Biochemist: The target is a putative zinc ribbon domain-containing protein, possibly just one domain of it: MEIAHRCQSCGMPLGTGFYGSDEAEKDVSDYCRFCFQQGEFTNKDLTLEQMIQTSVDHMKKELHFSEEKAKELTQTTIPHLKRWKK

The starting design is a 70-residue minibinder: SKEMRKLSKETMKLFMKLYNKLYKKAKKGSRKEMIEELQGGIAGMSIAAAKSPKLMKKLIKTLRRMIKNA

Modelled complex:
Amino acid sequence: MEIAHRCQSCGMPLGTGFYGSDEAEKDVSDYCRFCFQQGEFTNKDLTLEQMIQTSVDHMKKELHFSEEKAKELTQTTIPHLKRWKK
Amino acid sequence: SKEMRKLSKETMKLFMKLYNKLYKKAKKGSRKEMIEELQGGIAGMSIAAAKSPKLMKKLIKTLRRMIKNA
């Protein structure tokens, strides 16, 4: 199955079974079910900085990236997702 | 590439499996923190995985370990 879009909050690949839901419990196209449920973000208070920080921490811990490289990759990618655009 | 599409599909399945396992284990009061950490982890790992099949394979190995340990 080909992945056409990524979640505009966390970047996760979207596909059957992974879509978030609107207030009517129908699938939405822009967000995954982790980030968006029943018409709302599951964590409305999450900030761009928190999203970047947690991403960097996992890249370092789990994939052994340097902090410098992890910051470069996350800071050039996450702010461009629809949820985080200024 | 065909290899990257296969690896992306496997990654998606593993993230879903991890989410479901953590969601079932999380107490009501702690689900917010669990979701925050998972969202950030998914974002960072997805970005890294887009760089190469080698990194996708590392991600898959890591996700399987996380699922086992969850």

How does it sit?

Structural biologist: Helix 1 lies against target loop residues, including M12, F18 and F34. Helix 2 runs from those loops to the target's helices, and helix 3 meets target E62, L63 and F65. All structures and binding changes here are predictions, not measurements. Each step is compared with the template, the best design so far.

Biochemist: How does predicted affinity respond to K9->A in helix 1?

Structural biologist: It holds steady. Neither lysine nor alanine keeps a consistent contact with the target, and K9 stays.

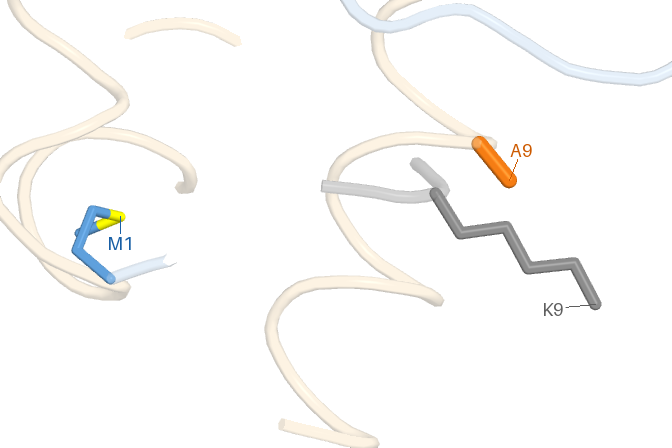
K9->A near target M1, with the old side chain gray, the new one orange and target residues blue. The close-ups each come from a single predicted structure, whose polar contacts are dashed; the text goes by what most predictions agree on, which may be fewer bonds.

Biochemist: Gain, loss or no change from R5->A, a turn earlier?

Structural biologist: No predicted change. Arginine has no lasting partner and alanine only grazes target I3, so the template stands.

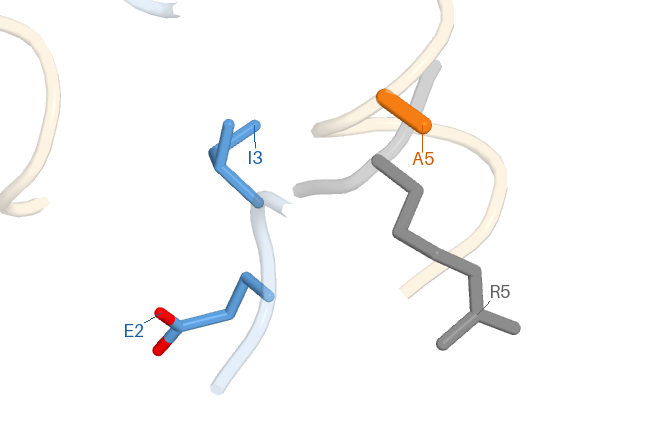
R5->A with target E2 and I3.

Biochemist: Does Y19->R in helix 1 improve on the template?

Structural biologist: No, it is predicted to be on par. Arginine still rests against target F34 but loses tyrosine's hydrogen bond to target Q37. Binder Q39 also loses a hydrogen bond, while new helix 1 contacts may compensate. Y19 stays.

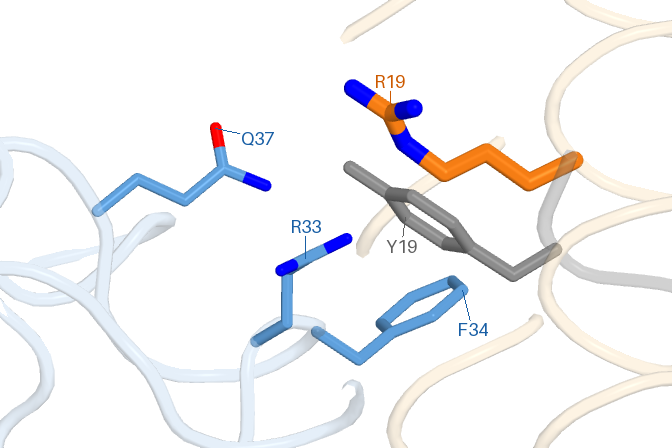
Y19->R with target R33, F34 and Q37.

Biochemist: What does F15->D in the same helix do to the bound state?

Structural biologist: The modelled bound state is destabilised. Phenylalanine lies against target M12, a greasy neighbour that probably suits a charged aspartate poorly. The variant cannot be placed reliably, so its contacts are unknown.

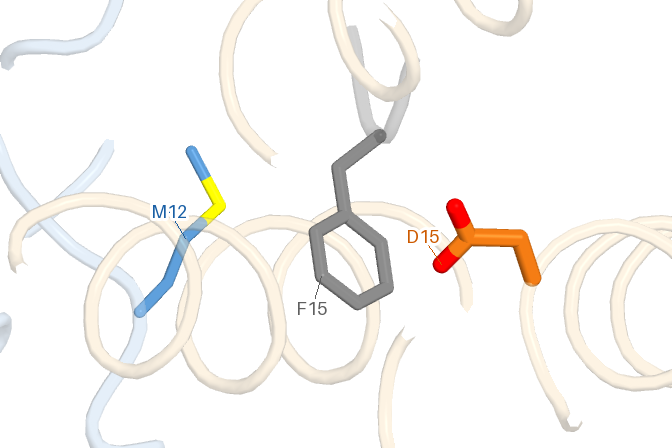
F15->D laid onto the earlier design's pose, with target M12.

Biochemist: Describe the effect of K9->R.

Structural biologist: Predicted affinity stays level. Like lysine and alanine, arginine finds no regular partner here. Binder S8 now meets target P13, but the template is unchanged.

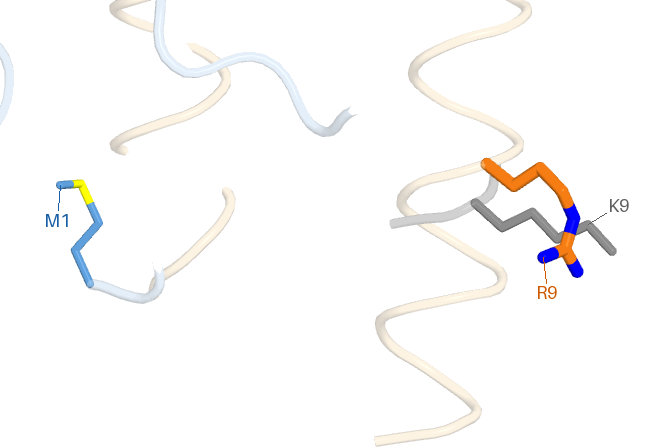
K9->R with target M1.

Biochemist: Is L55->Y in helix 3 a gain or a loss?

Structural biologist: Neither, by prediction. Both side chains lean on target F65, and the ring apparently adds little. The starting design remains the template.

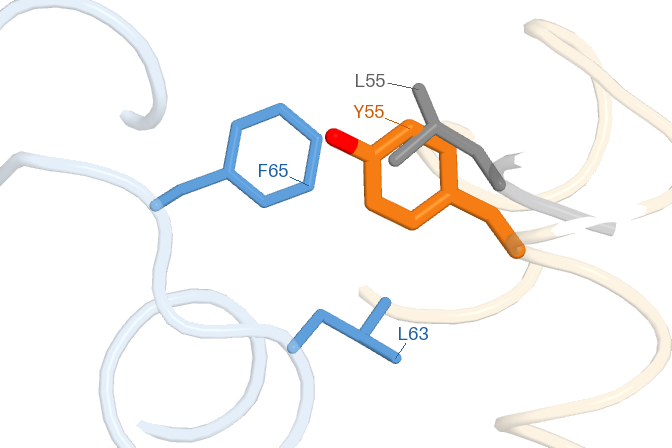
L55->Y with target L63 and F65.

Biochemist: Is E37->D in helix 2 an improvement?

Structural biologist: Yes, a predicted improvement. Glutamate simply rests against target H58, whereas aspartate adds hydrogen bonding to it, including through the backbone. The shorter acid may fit the histidine better. Binder S8 and K13 also gain contact with target P13 and F18, respectively. This becomes the template.

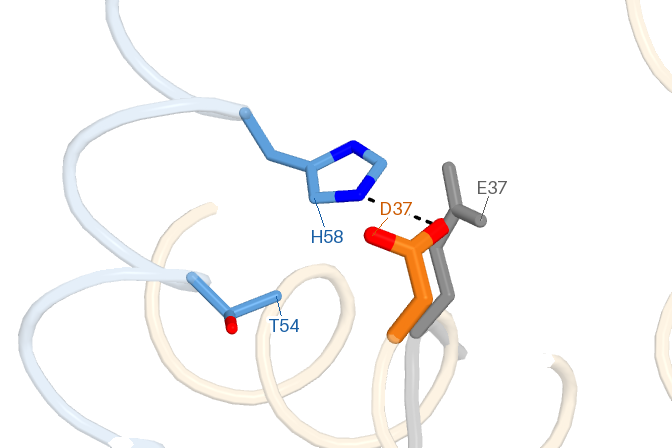
E37->D with target T54 and H58.

Biochemist: How does M12->K in the binder's helix 1 affect the bound state?

Structural biologist: It is predicted to be destabilised. Methionine nestles among target M12, P13, L14 and F18. Lysine hydrogen-bonds to that leucine's backbone but gives up packing against target M12 and L14, and other contacts lapse. A charged tip seems poor compensation for nonpolar coverage.

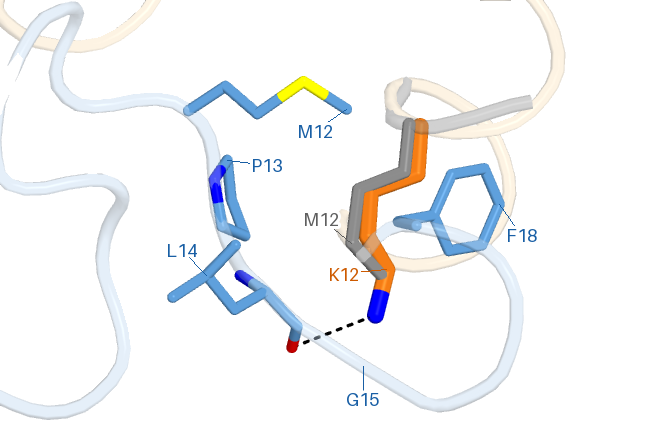
Binder M12->K with target M12, P13, L14 and F18.

Biochemist: Which way does affinity move with D37->S?

Structural biologist: Predicted affinity falls. Serine keeps the hydrogen bonds to target H58 but no longer packs against it. Taken with glutamate, this suggests that both length and the carboxylate matter. D37 stays.

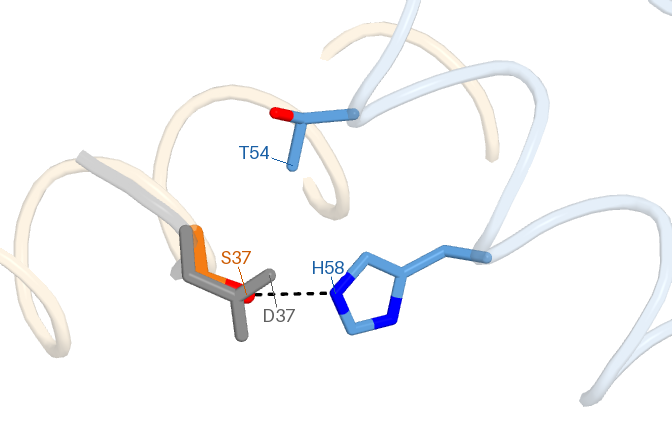
D37->S with target T54 and H58.

Biochemist: Gain, loss or no change from E36->L next door?

Structural biologist: A predicted loss. Either residue touches target L46, but packing disappears between binder K32 and target D45, and between binder D37 and target H58. The cost may therefore fall on the neighbours.

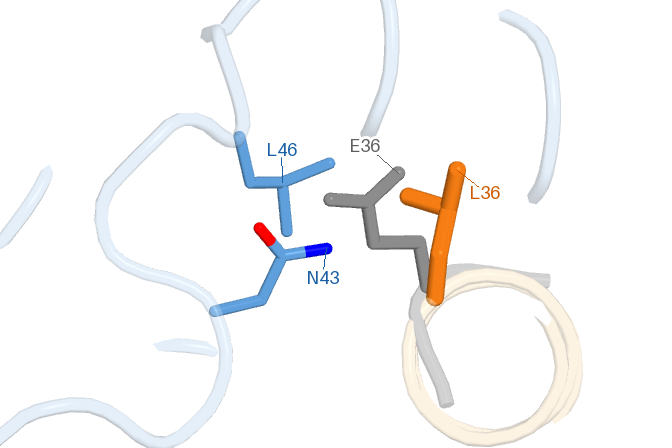
E36->L with target N43 and L46.

Biochemist: Does I42->P in helix 2 beat the template?

Structural biologist: No, predicted binding worsens. Isoleucine fits against target C10, M12 and F34, while proline merely brushes the first two. Proline also lacks the amide hydrogen a helix uses, so distortion could explain the contacts lost along helix 1.

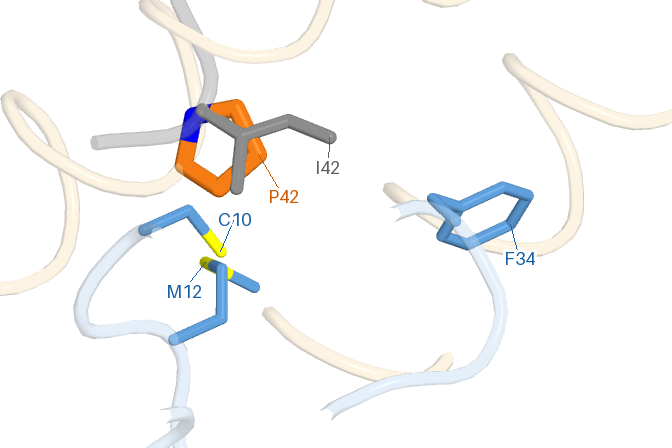
I42->P with target C10, M12 and F34.

Biochemist: How would you characterise the bound state after Q39->N, a turn earlier?

Structural biologist: Less stable, as modelled. Glutamine hydrogen-bonds to target T42, N43 and the backbone of F34, and touches target C35. Asparagine trades all that for contact with target M51. It offers the same amide, but probably lacks the reach.

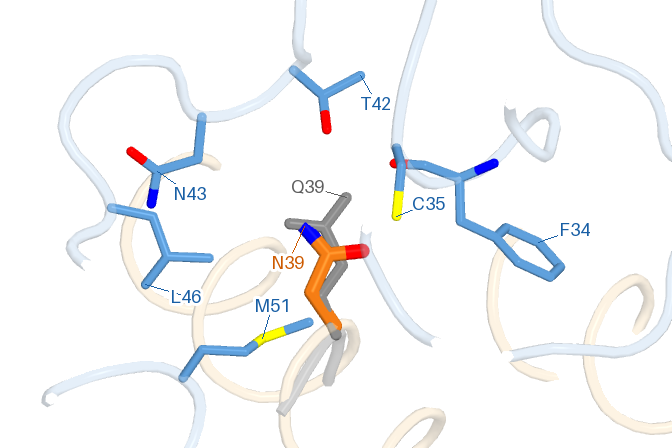
Q39->N with target F34, C35, T42, N43 and M51.

Biochemist: What happens to affinity with A48->V, further along helix 2?

Structural biologist: It is predicted to drop. Valine keeps alanine's contact with target F65 and adds target L63, but distant binder residues K13 and K32 lose contacts. The branched side chain may shift how the binder sits.

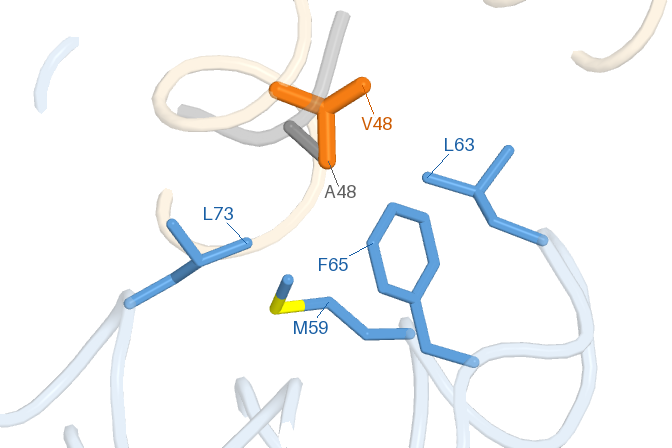
A48->V with target M59, L63, F65 and L73.

Biochemist: Gain or loss from M16->K in helix 1?

Structural biologist: A computed loss. Methionine spans target F18, R33 and F34. Lysine keeps only the aromatic partners, perhaps because the arginine repels its positive charge. Binder E36 and D37 lose packing too.

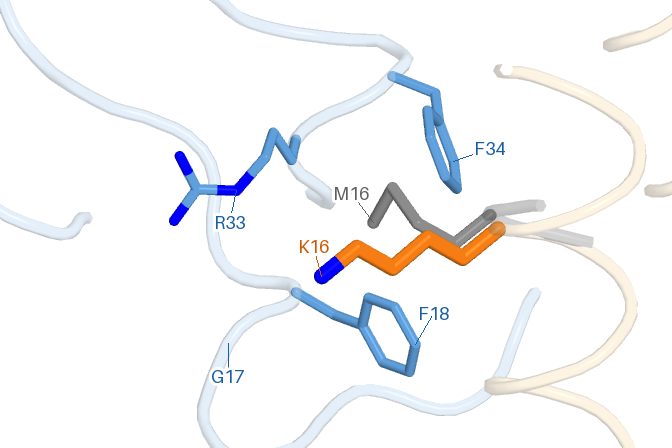
M16->K with target F18, R33 and F34.

Biochemist: Are the binder substitutions M12->K and M45->F together an improvement?

Structural biologist: No, a predicted setback. In helix 2, phenylalanine keeps methionine's contacts with target E62 and L63 and adds target H58, while the lysine sheds nonpolar loop contacts. M12->K is unfavourable alone, so it may account for the result. The pair is not carried forward.

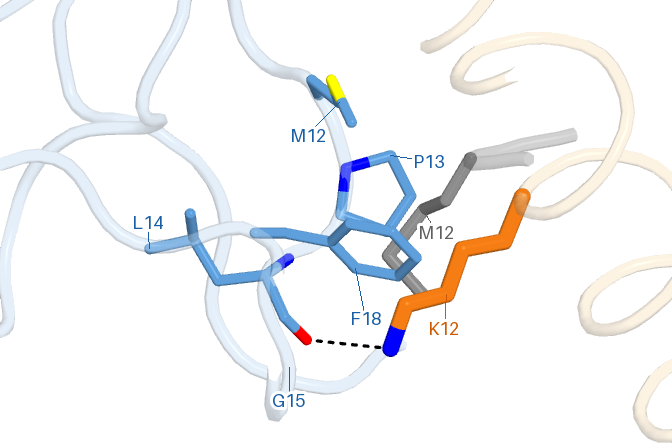
Binder M12->K with target M12, P13, L14 and F18.

Biochemist: What do K51->Q in helix 2 and L59->V in helix 3 together do to the bound state?

Structural biologist: It is greatly stabilised in the prediction. The old residues only skim target L73 and L63, respectively, and the new ones settle against them, although some contacts elsewhere are lost. A neutral glutamine and a compact valine may suit these leucines better, but neither can be credited alone. Both enter the template.

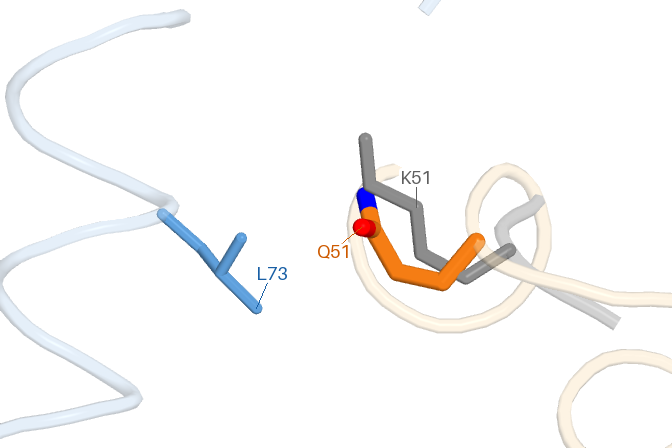
K51->Q with target L73.

Biochemist: Describe the change from K32->L in helix 2.

Structural biologist: Predicted affinity is about the same. Lysine and leucine both lie against target N43, so the charge seems dispensable. The template keeps K32.

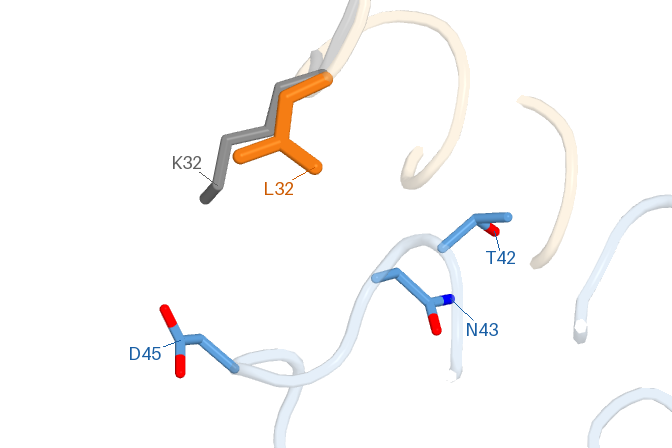
K32->L with target T42, N43 and D45.

Biochemist: Gain, loss or no change from M45->F alone?

Structural biologist: A predicted gain. In this template methionine touches only target E62, whereas phenylalanine also reaches target H58 and L63. The broad ring plausibly covers that helical surface better, which fits with lysine being the liability in the earlier pair. F45 is kept.

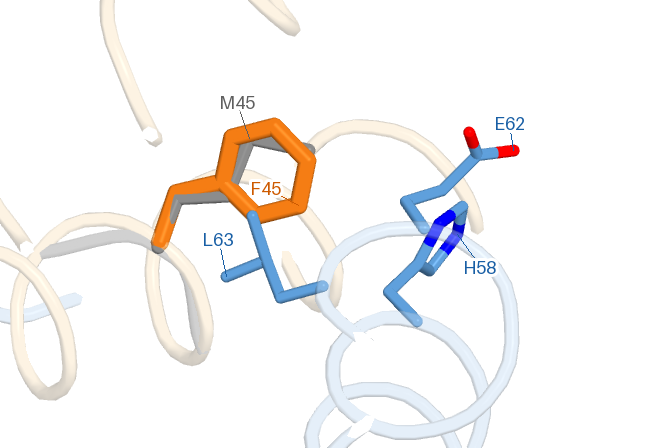
M45->F with target H58, E62 and L63.

Biochemist: Which design is best overall?

Structural biologist: The one carrying E37->D, M45->F, K51->Q and L59->V. Its interface is modelled with confidence, and it is predicted to bind far better than the start: SKEMRKLSKETMKLFMKLYNKLYKKAKKGSRKEMIEDLQGGIAGFSIAAAQSPKLMKKVIKTLRRMIKNA

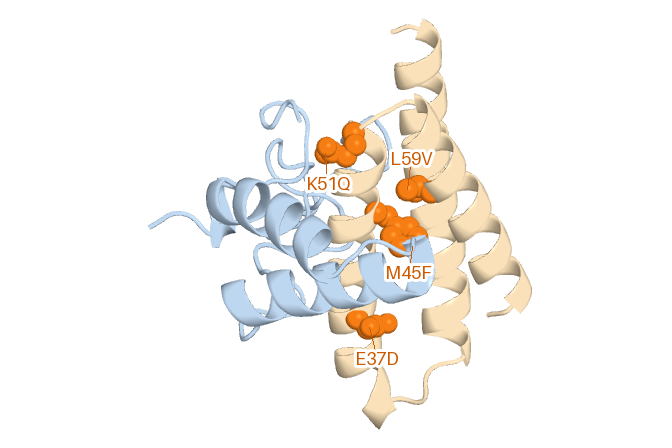
The final complex, with the target pale blue, the binder pale orange and side chains that differ from the start as orange spheres.

Biochemist: What does this target want from a binder?

Structural biologist: The predictions favour nonpolar binder residues M12, F15, M16 and I42 over the target's loop patch around M12, F18 and F34. Polar contacts appear to need the right length: glutamine at binder position 39 to reach target T42 and the F34 backbone, and aspartate at 37 for target H58. They also favour phenylalanine at 45 across target H58, E62 and L63, and the binder pair Q51 and V59 against target L73 and L63.

Binder positions 5, 9, 19, 32 and 55 tolerate the substitutions tried, without predicted benefit. The things to avoid in the binder are charge at 12, 15 or 16, proline at 42, a shorter amide at 39, serine at 37, leucine at 36, and valine in place of the small alanine at 48.